How a Nanobody Grips One Face of a NIPSNAP Domain

The surface covered here runs along one helix of the target, over the loop that follows, and onto the edge of the next strand. The helix offers small and polar side chains with one greasy patch, the loop is rich in threonine, and the strand carries positive charge. The target is a NIPSNAP domain-containing protein from a marine sediment metagenome, and the sequence shown may be only one domain of it. The binder is a nanobody, a single antibody domain that makes contact mainly through three loops, CDR1, CDR2 and CDR3. Structures and binding effects alike are computed here, not measured.

Target sequence: MVVYMLTVWYPFNKAQEVTNIVSKYTTFPDFITKWRVFGTAAGKKGVKSYNLIYVQDDKTAEATAYIVRLQQEFTDAVDGYTYKVEILLSMSDMQKAQAVKL
Starting nanobody: DVQLQESGGGLVQAGGSLRLSCAASGSISGMFLVGWWRQAPGKEREFVARITIYGSIKLADSVKGRFTISIDSAENTLALQMNRLKPEDTAVYYCFAFDSERYWGQGTQVTVSS

A model of the two together, with the target as the first chain:
Amino acid sequence: MVVYMLTVWYPFNKAQEVTNIVSKYTTFPDFITKWRVFGTAAGKKGVKSYNLIYVQDDKTAEATAYIVRLQQEFTDAVDGYTYKVEILLSMSDMQKAQAVKL
Amino acid sequence: DVQLQESGGGLVQAGGSLRLSCAASGSISGMFLVGWWRQAPGKEREFVARITIYGSIKLADSVKGRFTISIDSAENTLALQMNRLKPEDTAVYYCFAFDSERYWGQGTQVTVSS
Repeated sequence: MVVYMLTVWYPFNKAQEVTNIVSKYTTFPDFITKWRVFGTAAGKKGVKSYNLIYVQDDKTAEATAYIVRLQQEFTDAVDGYTYKVEILLSMSDMQKAQAVKL
Repeated sequence: DVQLQESGGGLVQAGGSLRLSCAASGSISGMFLVGWWRQAPGKEREFVARITIYGSIKLADSVKGRFTISIDSAENTLALQMNRLKPEDTAVYYCFAFDSERYWGQGTQVTVSS
């Protein structure tokens, strides 16, 4: 299981425009097994959204392409929409990564 | 974790009406987005109608003027009133809700005979 953190920012006055696009995406490719969304107010940056995206282990190339392509629709349609994508490692996966022989 | 259950499907003659209801284990009016999707045999699931937490309603072009979506806060149900039904409306109708996650009902069959 691979976990992505998709962090999103958009102005408060763009919330309905964002919601209209979000309403189109009710299902995902099978390699995305869960998508959890939480939000907070981020001052001058408006809404900040935390997106935990759970992906099948051997599908990171496909998932990254899908996530970035989906975010392009939002950035194209919504002025002031920005995002960041991070791959999250478990503490045990962090330890395994440190042990990799180069 | 939100559980959704549809009811009110069935067989109806063309030109008739049906009212679908969706009961939820959580507050329907508190959801960020609630709505109805449908799937006809051999086709992909398609949008029918939705309500956002902002109160914005959208209907698919194919159902505008015939279908009405609403929330009954007292009963904690999402409703779809379907009037002037056509054979093309024949499908399984799914309740959908979104808040921290996306939730689907199991669906209710609507069959419109000519």

Residues are numbered sequentially along each chain, not by an antibody scheme. In the starting model, the binder's Phe32, Thr52 and Tyr54 lie against the target's helix at Thr19, with Tyr54 also touching Gln16. Leu33 rests on Ser23, and Arg50 hydrogen-bonds to Asn20. From CDR3, Phe98 covers Val22 and Val37, Ser100 pairs backbone to backbone with Val37, and Glu101 forms a salt bridge with Arg36. Phe96, Arg102 and the framework residues Trp37 and Trp104 gather around the loop at Thr26.

Each trial alters the reference, meaning the best design so far. A design that does better becomes the new reference.

Trial 1. Q: What happens with tryptophan in place of Tyr54 in CDR2 and tyrosine in place of Phe98 in CDR3? A: The pair is predicted to destabilize the complex strongly, so the reference stays as it is. Tyr54 touches the target's Gln16 and Thr19, while Phe98 sits on Val22 and Val37; with both changed, the model finds no dependable placement for the binder. Tyrosine brings a polar hydroxyl to a greasy patch, which may be part of the trouble, but the two replacements cannot be separated.

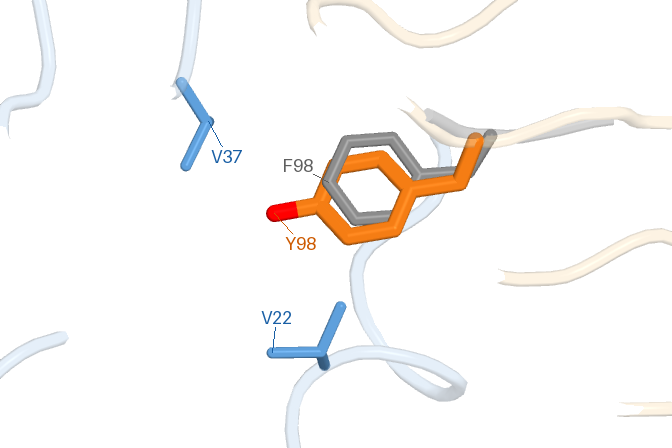
Close-up of tyrosine in place of Phe98 near the target's Val22 and Val37, with the old side chain gray, the new one orange and the target's residues blue. Throughout, dashed lines are the polar contacts of just the one model drawn; the discussion ignores those that don't recur across predictions.

Trial 2. Q: What do isoleucine in place of Leu33 in CDR1 and asparagine in place of Ser100 in CDR3 do together? A: This design is much more likely to bind, by the model, and it becomes the new reference. Ile33 reaches the target's Thr19 and Val22 as well as Ser23. Asn100 keeps the backbone pairing with Val37 and the contact with Phe38, and its side chain adds a hydrogen bond to Val37's backbone. Nearby, Arg50 gains contact with Ser23 and Tyr54 gains Ala15. The broader contact probably helps, though the share owed to each replacement is unknown.

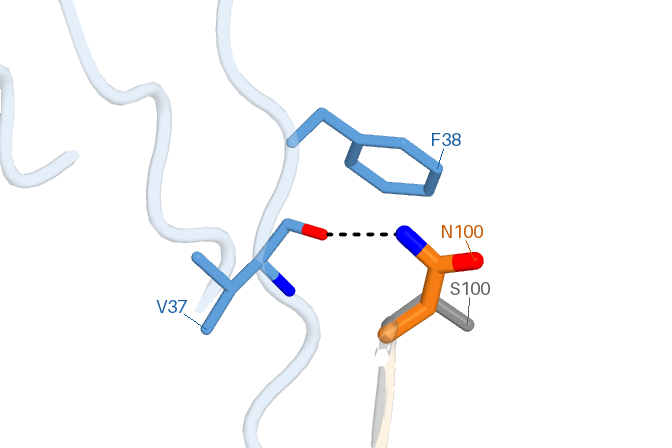
Close-up of asparagine in place of Ser100 beside the target's Val37 and Phe38.

Trial 3. Q: How does the new reference take valine in place of Tyr54? A: Badly: the replacement is predicted to destabilize the complex by a large margin, and it is not kept. Tyr54 lies across Ala15, Gln16 and Thr19 on the target's helix, and with valine the modelled binding position is no longer reliable. Valine is much smaller and has no ring, so it likely leaves much of that stretch uncovered.

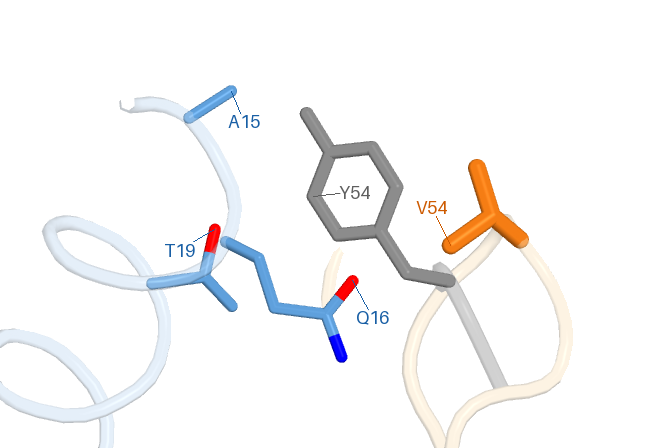
Close-up of valine in place of Tyr54 near the target's Ala15, Gln16 and Thr19.

Trial 4. Q: What follows from glycine in place of Arg50 in CDR2? A: The design is far less likely to bind, by the model, and the reference holds. Arg50 hydrogen-bonds to the target's Asn20 and Ser23 and also rests on Ser23. Glycine has no side chain with which to do any of this, a loss that plausibly explains why the prediction has no trustworthy pose.

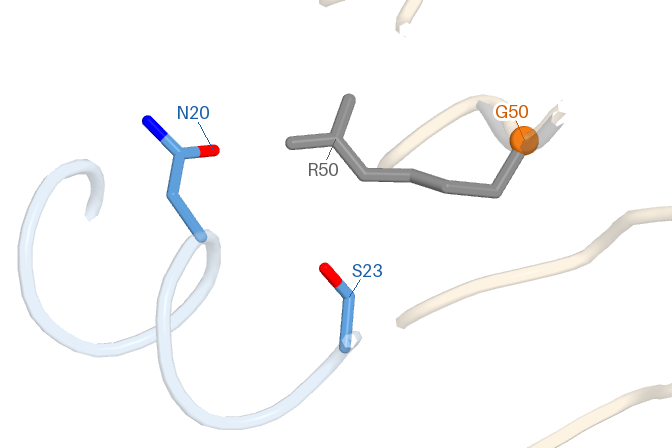
Close-up of glycine in place of Arg50, laid onto the earlier design's pose, near the target's Asn20 and Ser23.

Trial 5. Q: Can glutamine stand in place of Arg102 in CDR3? A: Not according to the prediction, which has the complex strongly destabilized; Arg102 remains. Its side chain hydrogen-bonds to the backbone of the target's Tyr25 and lies against Thr26 and Phe28. Glutamine is polar too, but shorter and uncharged, and the missing charge may matter. No settled arrangement emerges from the model.

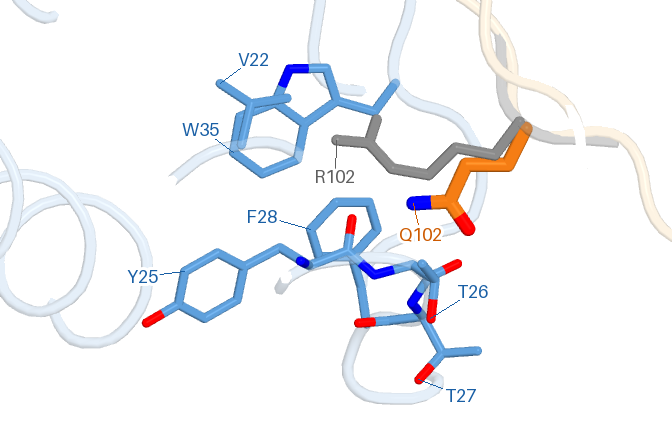
Close-up of glutamine in place of Arg102, laid onto the earlier design's pose, near the target's Tyr25, Thr26 and Phe28.

Trial 6. Q: What if leucine is put in place of both Phe32 in CDR1 and Tyr54 in CDR2? A: The double replacement is much less likely to bind, by the model, and is dropped. Phe32 and Tyr54 both touch the target's Thr19, and Tyr54 continues to Ala15 and Gln16. Leucine is greasy but has no aromatic ring, so some flat coverage of the helix is probably lost. The modelled pose becomes uncertain, and the result does not show which position matters more.

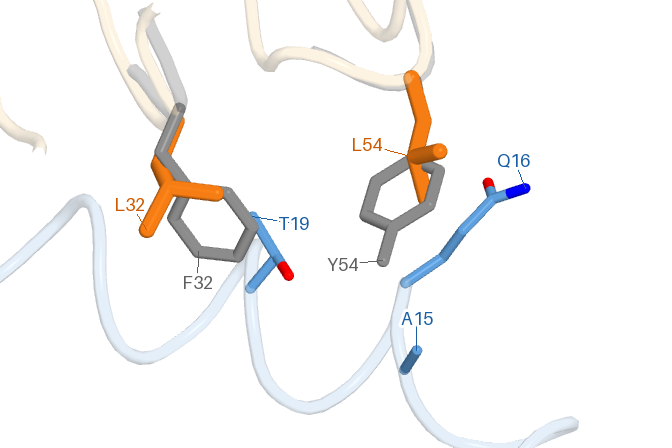
Close-up of leucine in place of Phe32 and Tyr54, laid onto the earlier design's pose, near the target's Ala15, Gln16 and Thr19.

Trial 7. Q: What is the effect of glycine in place of Phe32 together with isoleucine in place of Arg102? A: A large predicted destabilization, so neither is carried forward. Phe32's contact is with the target's Thr19; Arg102 holds the backbone of Tyr25 and covers Thr26 and Phe28. Glycine removes one side chain and isoleucine removes a positive charge, and either loss could contribute. The model cannot place this binder with any assurance.

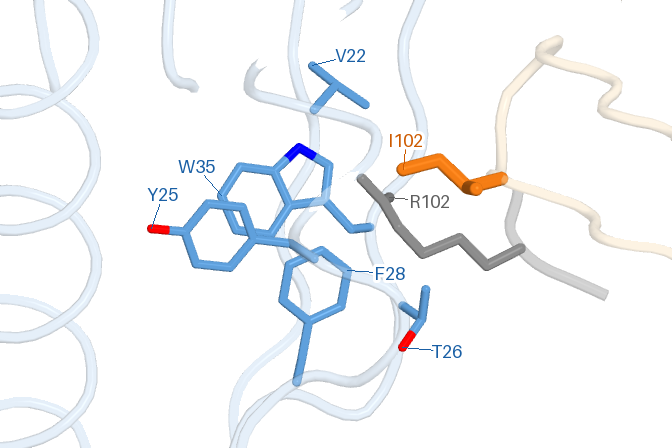
Close-up of isoleucine in place of Arg102 near the target's Tyr25, Thr26 and Phe28.

Trial 8. Q: Does arginine in place of Ser56 in CDR2 find something useful to hold? A: It finds a contact, yet it is predicted to destabilize the complex, plainly though less drastically than a change that loses the pose. Ser56 only grazes the target's Asn20, whereas Arg56 hydrogen-bonds to Gln16 and lies against it. The contacts do not explain the poorer outcome. The reference keeps its serine.

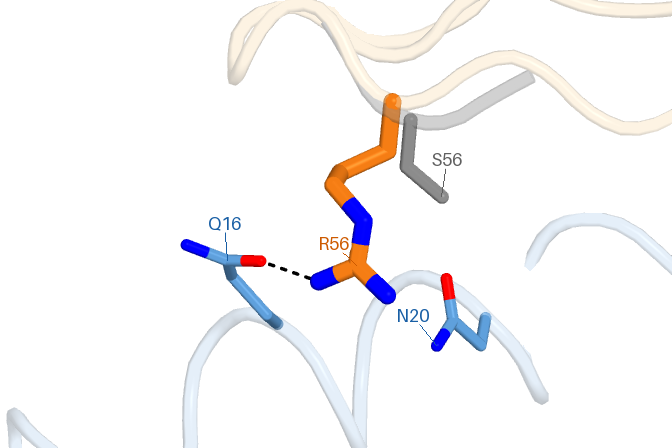
Close-up of arginine in place of Ser56 near the target's Gln16 and Asn20.

Trial 9. Q: How do asparagine in place of Phe96 and serine in place of Asp99, both in CDR3, fare? A: Together they make binding far less likely, by the model, and the reference is unchanged. Phe96 rests on the target's Thr26, while Asp99 makes only a faint contact with Val37. Asparagine swaps a large greasy ring for a small polar group, which may weaken the hold on the loop. The predicted pose cannot be relied on, and the trial leaves the role of Asp99 open.

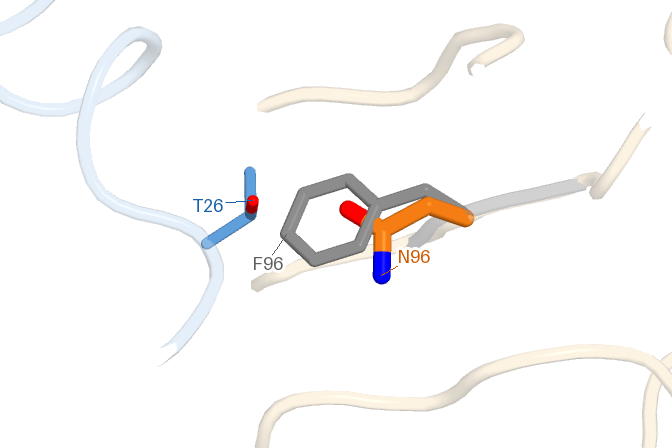
Close-up of asparagine in place of Phe96, laid onto the earlier design's pose, near the target's Thr26.

Trial 10. Q: Is a greasy but ringless side chain, isoleucine in place of Phe96, acceptable? A: It is predicted to destabilize the complex greatly, and Phe96 stays. This single replacement puts the effect on position 96 itself. Phe96 covers the target's Thr26, and with isoleucine the model loses its firm placement. Greasiness alone seems insufficient, so the aromatic ring probably matters.

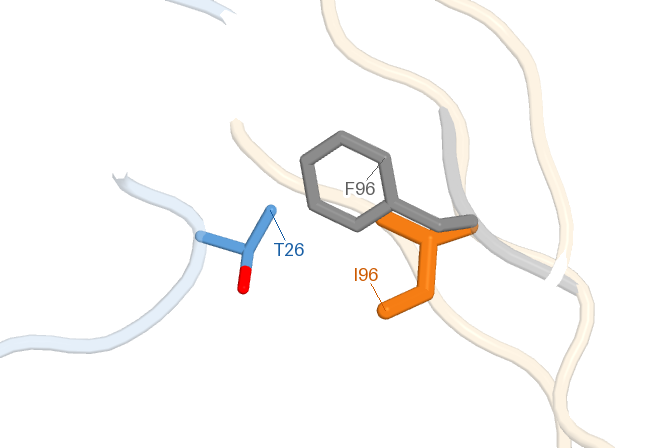
Close-up of isoleucine in place of Phe96, laid onto the earlier design's pose, near the target's Thr26.

Trial 11. Q: What does asparagine do in place of Arg102? A: By the model, it leaves the design much less likely to bind, and it is set aside. The arginine's bond to the backbone of the target's Tyr25 and its contacts with Thr26 and Phe28 have no dependable counterpart in the new prediction. Asparagine is polar, but it is short and carries no charge, which likely counts against it.

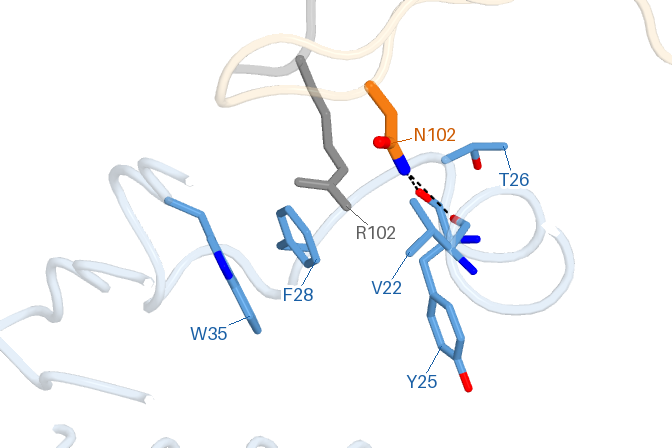
Close-up of asparagine in place of Arg102 near the target's Tyr25, Thr26 and Phe28.

Trial 12. Q: What does tyrosine in place of Phe32 change? A: It is predicted to stabilize the complex, a plain gain, and Tyr32 joins Ile33 and Asn100 in the new reference. Phe32 simply rests against the target's Thr19. Tyr32 keeps that contact and adds a hydrogen bond to the same threonine. The extra hydroxyl suits a polar neighbor, which is the likely reason for the improvement.

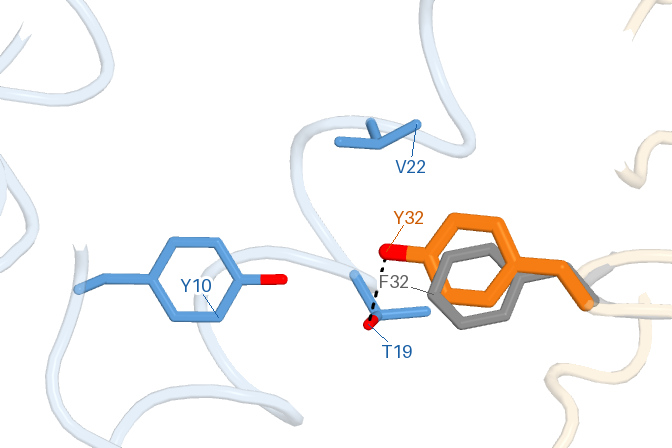
Close-up of tyrosine in place of Phe32 near the target's Tyr10, Thr19 and Val22.

Trial 13. Q: With Tyr32 in place, how does the reference take leucine for Tyr54 and alanine for Ser56? A: The complex is predicted to be strongly destabilized, and both replacements are rejected. Leu54 still touches the target's Ala15 but gives up Gln16 and Thr19, and Ala56 loses the faint brush with Asn20. Because Ser56 contributes so little contact, the loss at position 54 is the likelier cause, though the pair does not prove it.

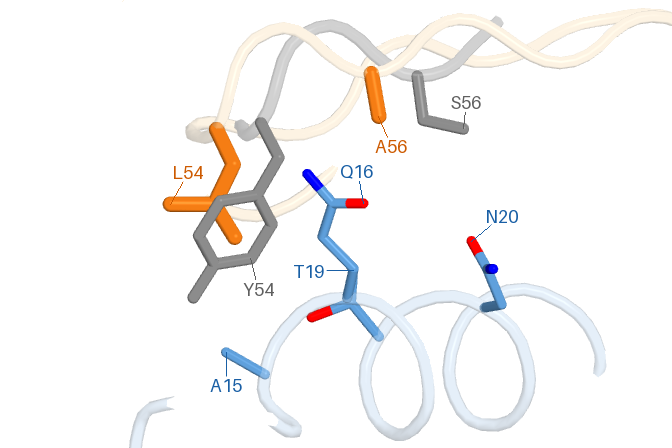
Close-up of leucine in place of Tyr54 and alanine in place of Ser56 near the target's Ala15, Gln16, Thr19 and Asn20.

Trial 14. Q: What come of glutamine in place of Thr52 in CDR2 and tryptophan in place of Arg102? A: The design becomes far less likely to bind, by the model, and the reference stands. Thr52 sits against the target's Thr19, and Arg102 serves the loop at Tyr25, Thr26 and Phe28. Tryptophan offers bulk and a ring but no positive charge, a possible reason for the failure to find a stable pose. What glutamine does at position 52 stays hidden behind the second change.

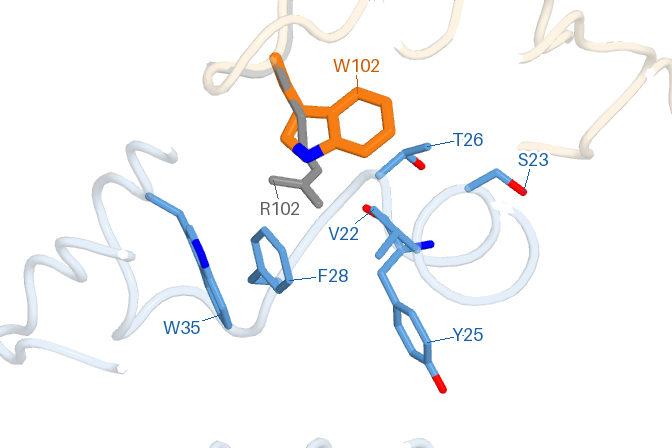
Close-up of tryptophan in place of Arg102, laid onto the earlier design's pose, near the target's Tyr25, Thr26 and Phe28.

Trial 15. Q: What is the result of leucine in place of both Tyr32 and Phe98? A: The pair is predicted to leave the stability of the complex about the same, so the reference is retained. Leu32 still rests on the target's Thr19 but lacks the hydrogen bond. Leu98 merely grazes Val22 and no longer reaches Val37. Meanwhile the binder's Glu101 gains contact with Lys34, which may offset some of the loss.

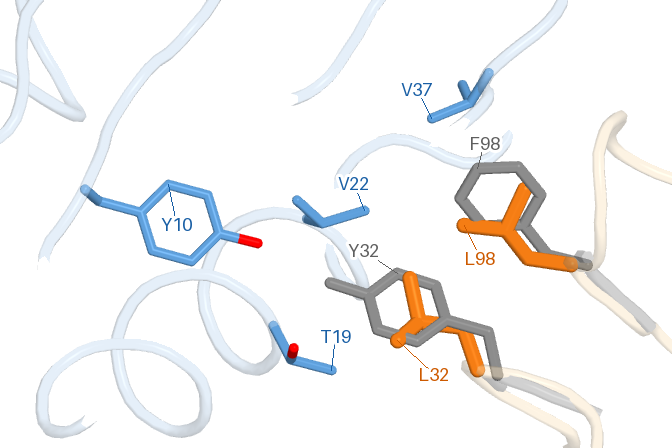
Close-up of leucine in place of Tyr32 and Phe98 near the target's Thr19, Val22 and Val37.

Trial 16. Q: Does leucine work in place of Arg102? A: The model says it is much less likely to bind, and the arginine is kept. Leucine can neither hydrogen-bond through its side chain to the backbone of the target's Tyr25 nor supply a charge. That loss probably outweighs any greasy contact with Thr26 or Phe28, and the prediction again lacks a secure pose.

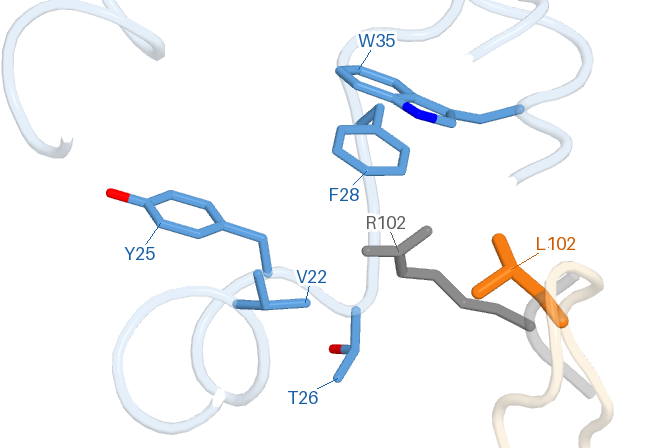
Close-up of leucine in place of Arg102, laid onto the earlier design's pose, near the target's Tyr25, Thr26 and Phe28.

Trial 17. Q: And histidine, which can also form hydrogen bonds, in place of Arg102? A: It too is predicted to destabilize the complex by a large margin, and it is not adopted. Yet His102 keeps every listed contact: the bond to the backbone of the target's Tyr25 and the packing against Thr26 and Phe28. The contacts therefore do not explain the drop. Histidine is usually uncharged at neutral pH, so the loss of a lasting positive charge is one possible reason.

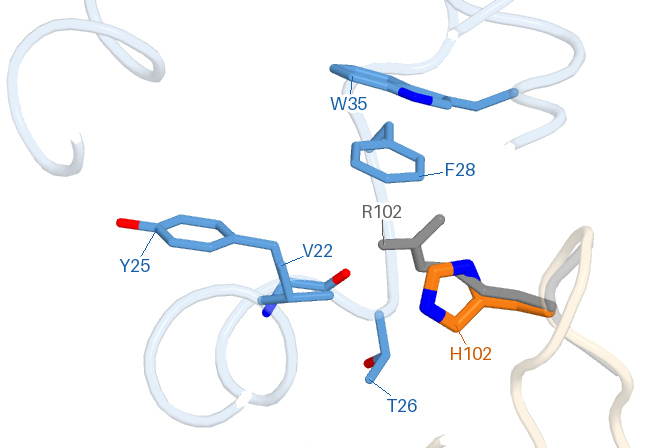
Close-up of histidine in place of Arg102 near the target's Tyr25, Thr26 and Phe28.

Trial 18. Q: What happens with leucine in place of both Phe96 and Asn100 in CDR3? A: Binding becomes far less likely, by the model, and the reference is unchanged. Phe96 covers the target's Thr26; Asn100 pairs with Val37 through its backbone and touches Phe38. No reliable pose remains. Leucine, like the isoleucine of trial 10, is greasy without a ring, so position 96 could account for much of the loss, while the effect of Leu100 is unresolved.

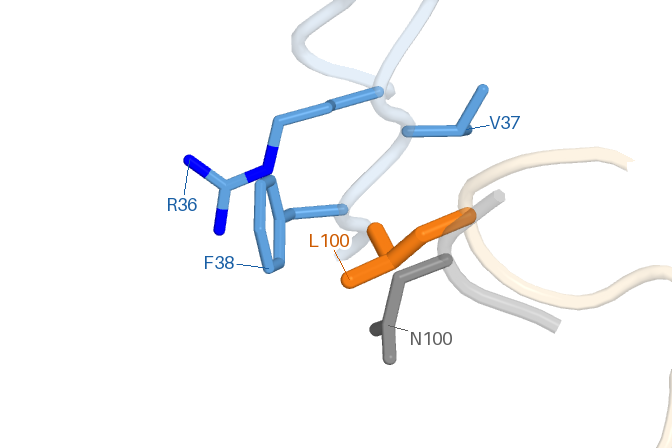
Close-up of leucine in place of Asn100, laid onto the earlier design's pose, near the target's Arg36, Val37 and Phe38.

The best design overall is therefore the reference from trial 12, with Tyr32, Ile33 and Asn100. It is predicted to bind far better than the starting nanobody. In its final model Asn100 keeps the backbone pairing with Val37, but the extra side-chain bond seen in trial 2 is absent, so that bond deserves little weight.

Final nanobody: DVQLQESGGGLVQAGGSLRLSCAASGSISGMYIVGWWRQAPGKEREFVARITIYGSIKLADSVKGRFTISIDSAENTLALQMNRLKPEDTAVYYCFAFDNERYWGQGTQVTVSS

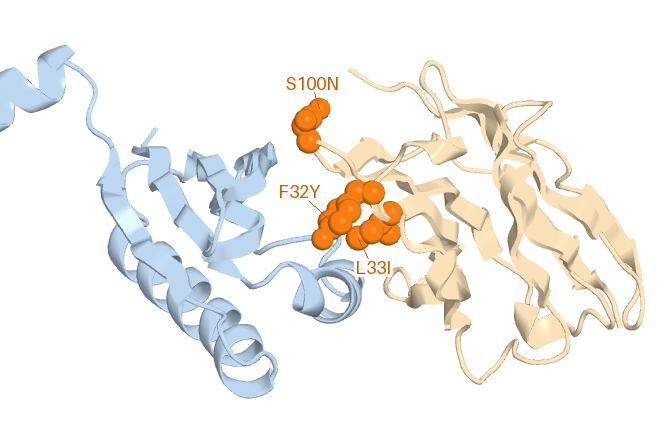
The whole final complex, with the target pale blue, the binder pale orange, and the side chains that differ from the start shown as orange spheres.

What does this target want from a binder? Along its helix, the predictions favor a tyrosine at position 54 to span Ala15, Gln16 and Thr19; valine alone fails there, and leucine and tryptophan fail in company with other changes. They favor Arg50 for Asn20 and Ser23, at least over glycine. At position 32 tyrosine is the best choice seen, since it can bond to Thr19, although leucine is tolerated in trial 15. Ile33 and Asn100 are favored as a pair, not as separately proven gains.

Around the loop, the predictions favor an aromatic ring at position 96 against Thr26, and arginine at position 102, where all six alternatives tried do badly, four of them as single replacements. Position 98 faces the greasy Val22 and Val37 and seems to want a greasy side chain, but both trials there include a second change. Glu101, opposite the positive Arg36, and the framework tryptophans 37 and 104 are never varied, so their value is inferred from contacts alone.

The things to avoid are trimming Arg50 to glycine, giving up the charge at position 102, and replacing the ring at position 96. Arginine at position 56 is a caution of its own: a new contact does not guarantee a better predicted complex, just as His102 shows that keeping the old contacts does not preserve one.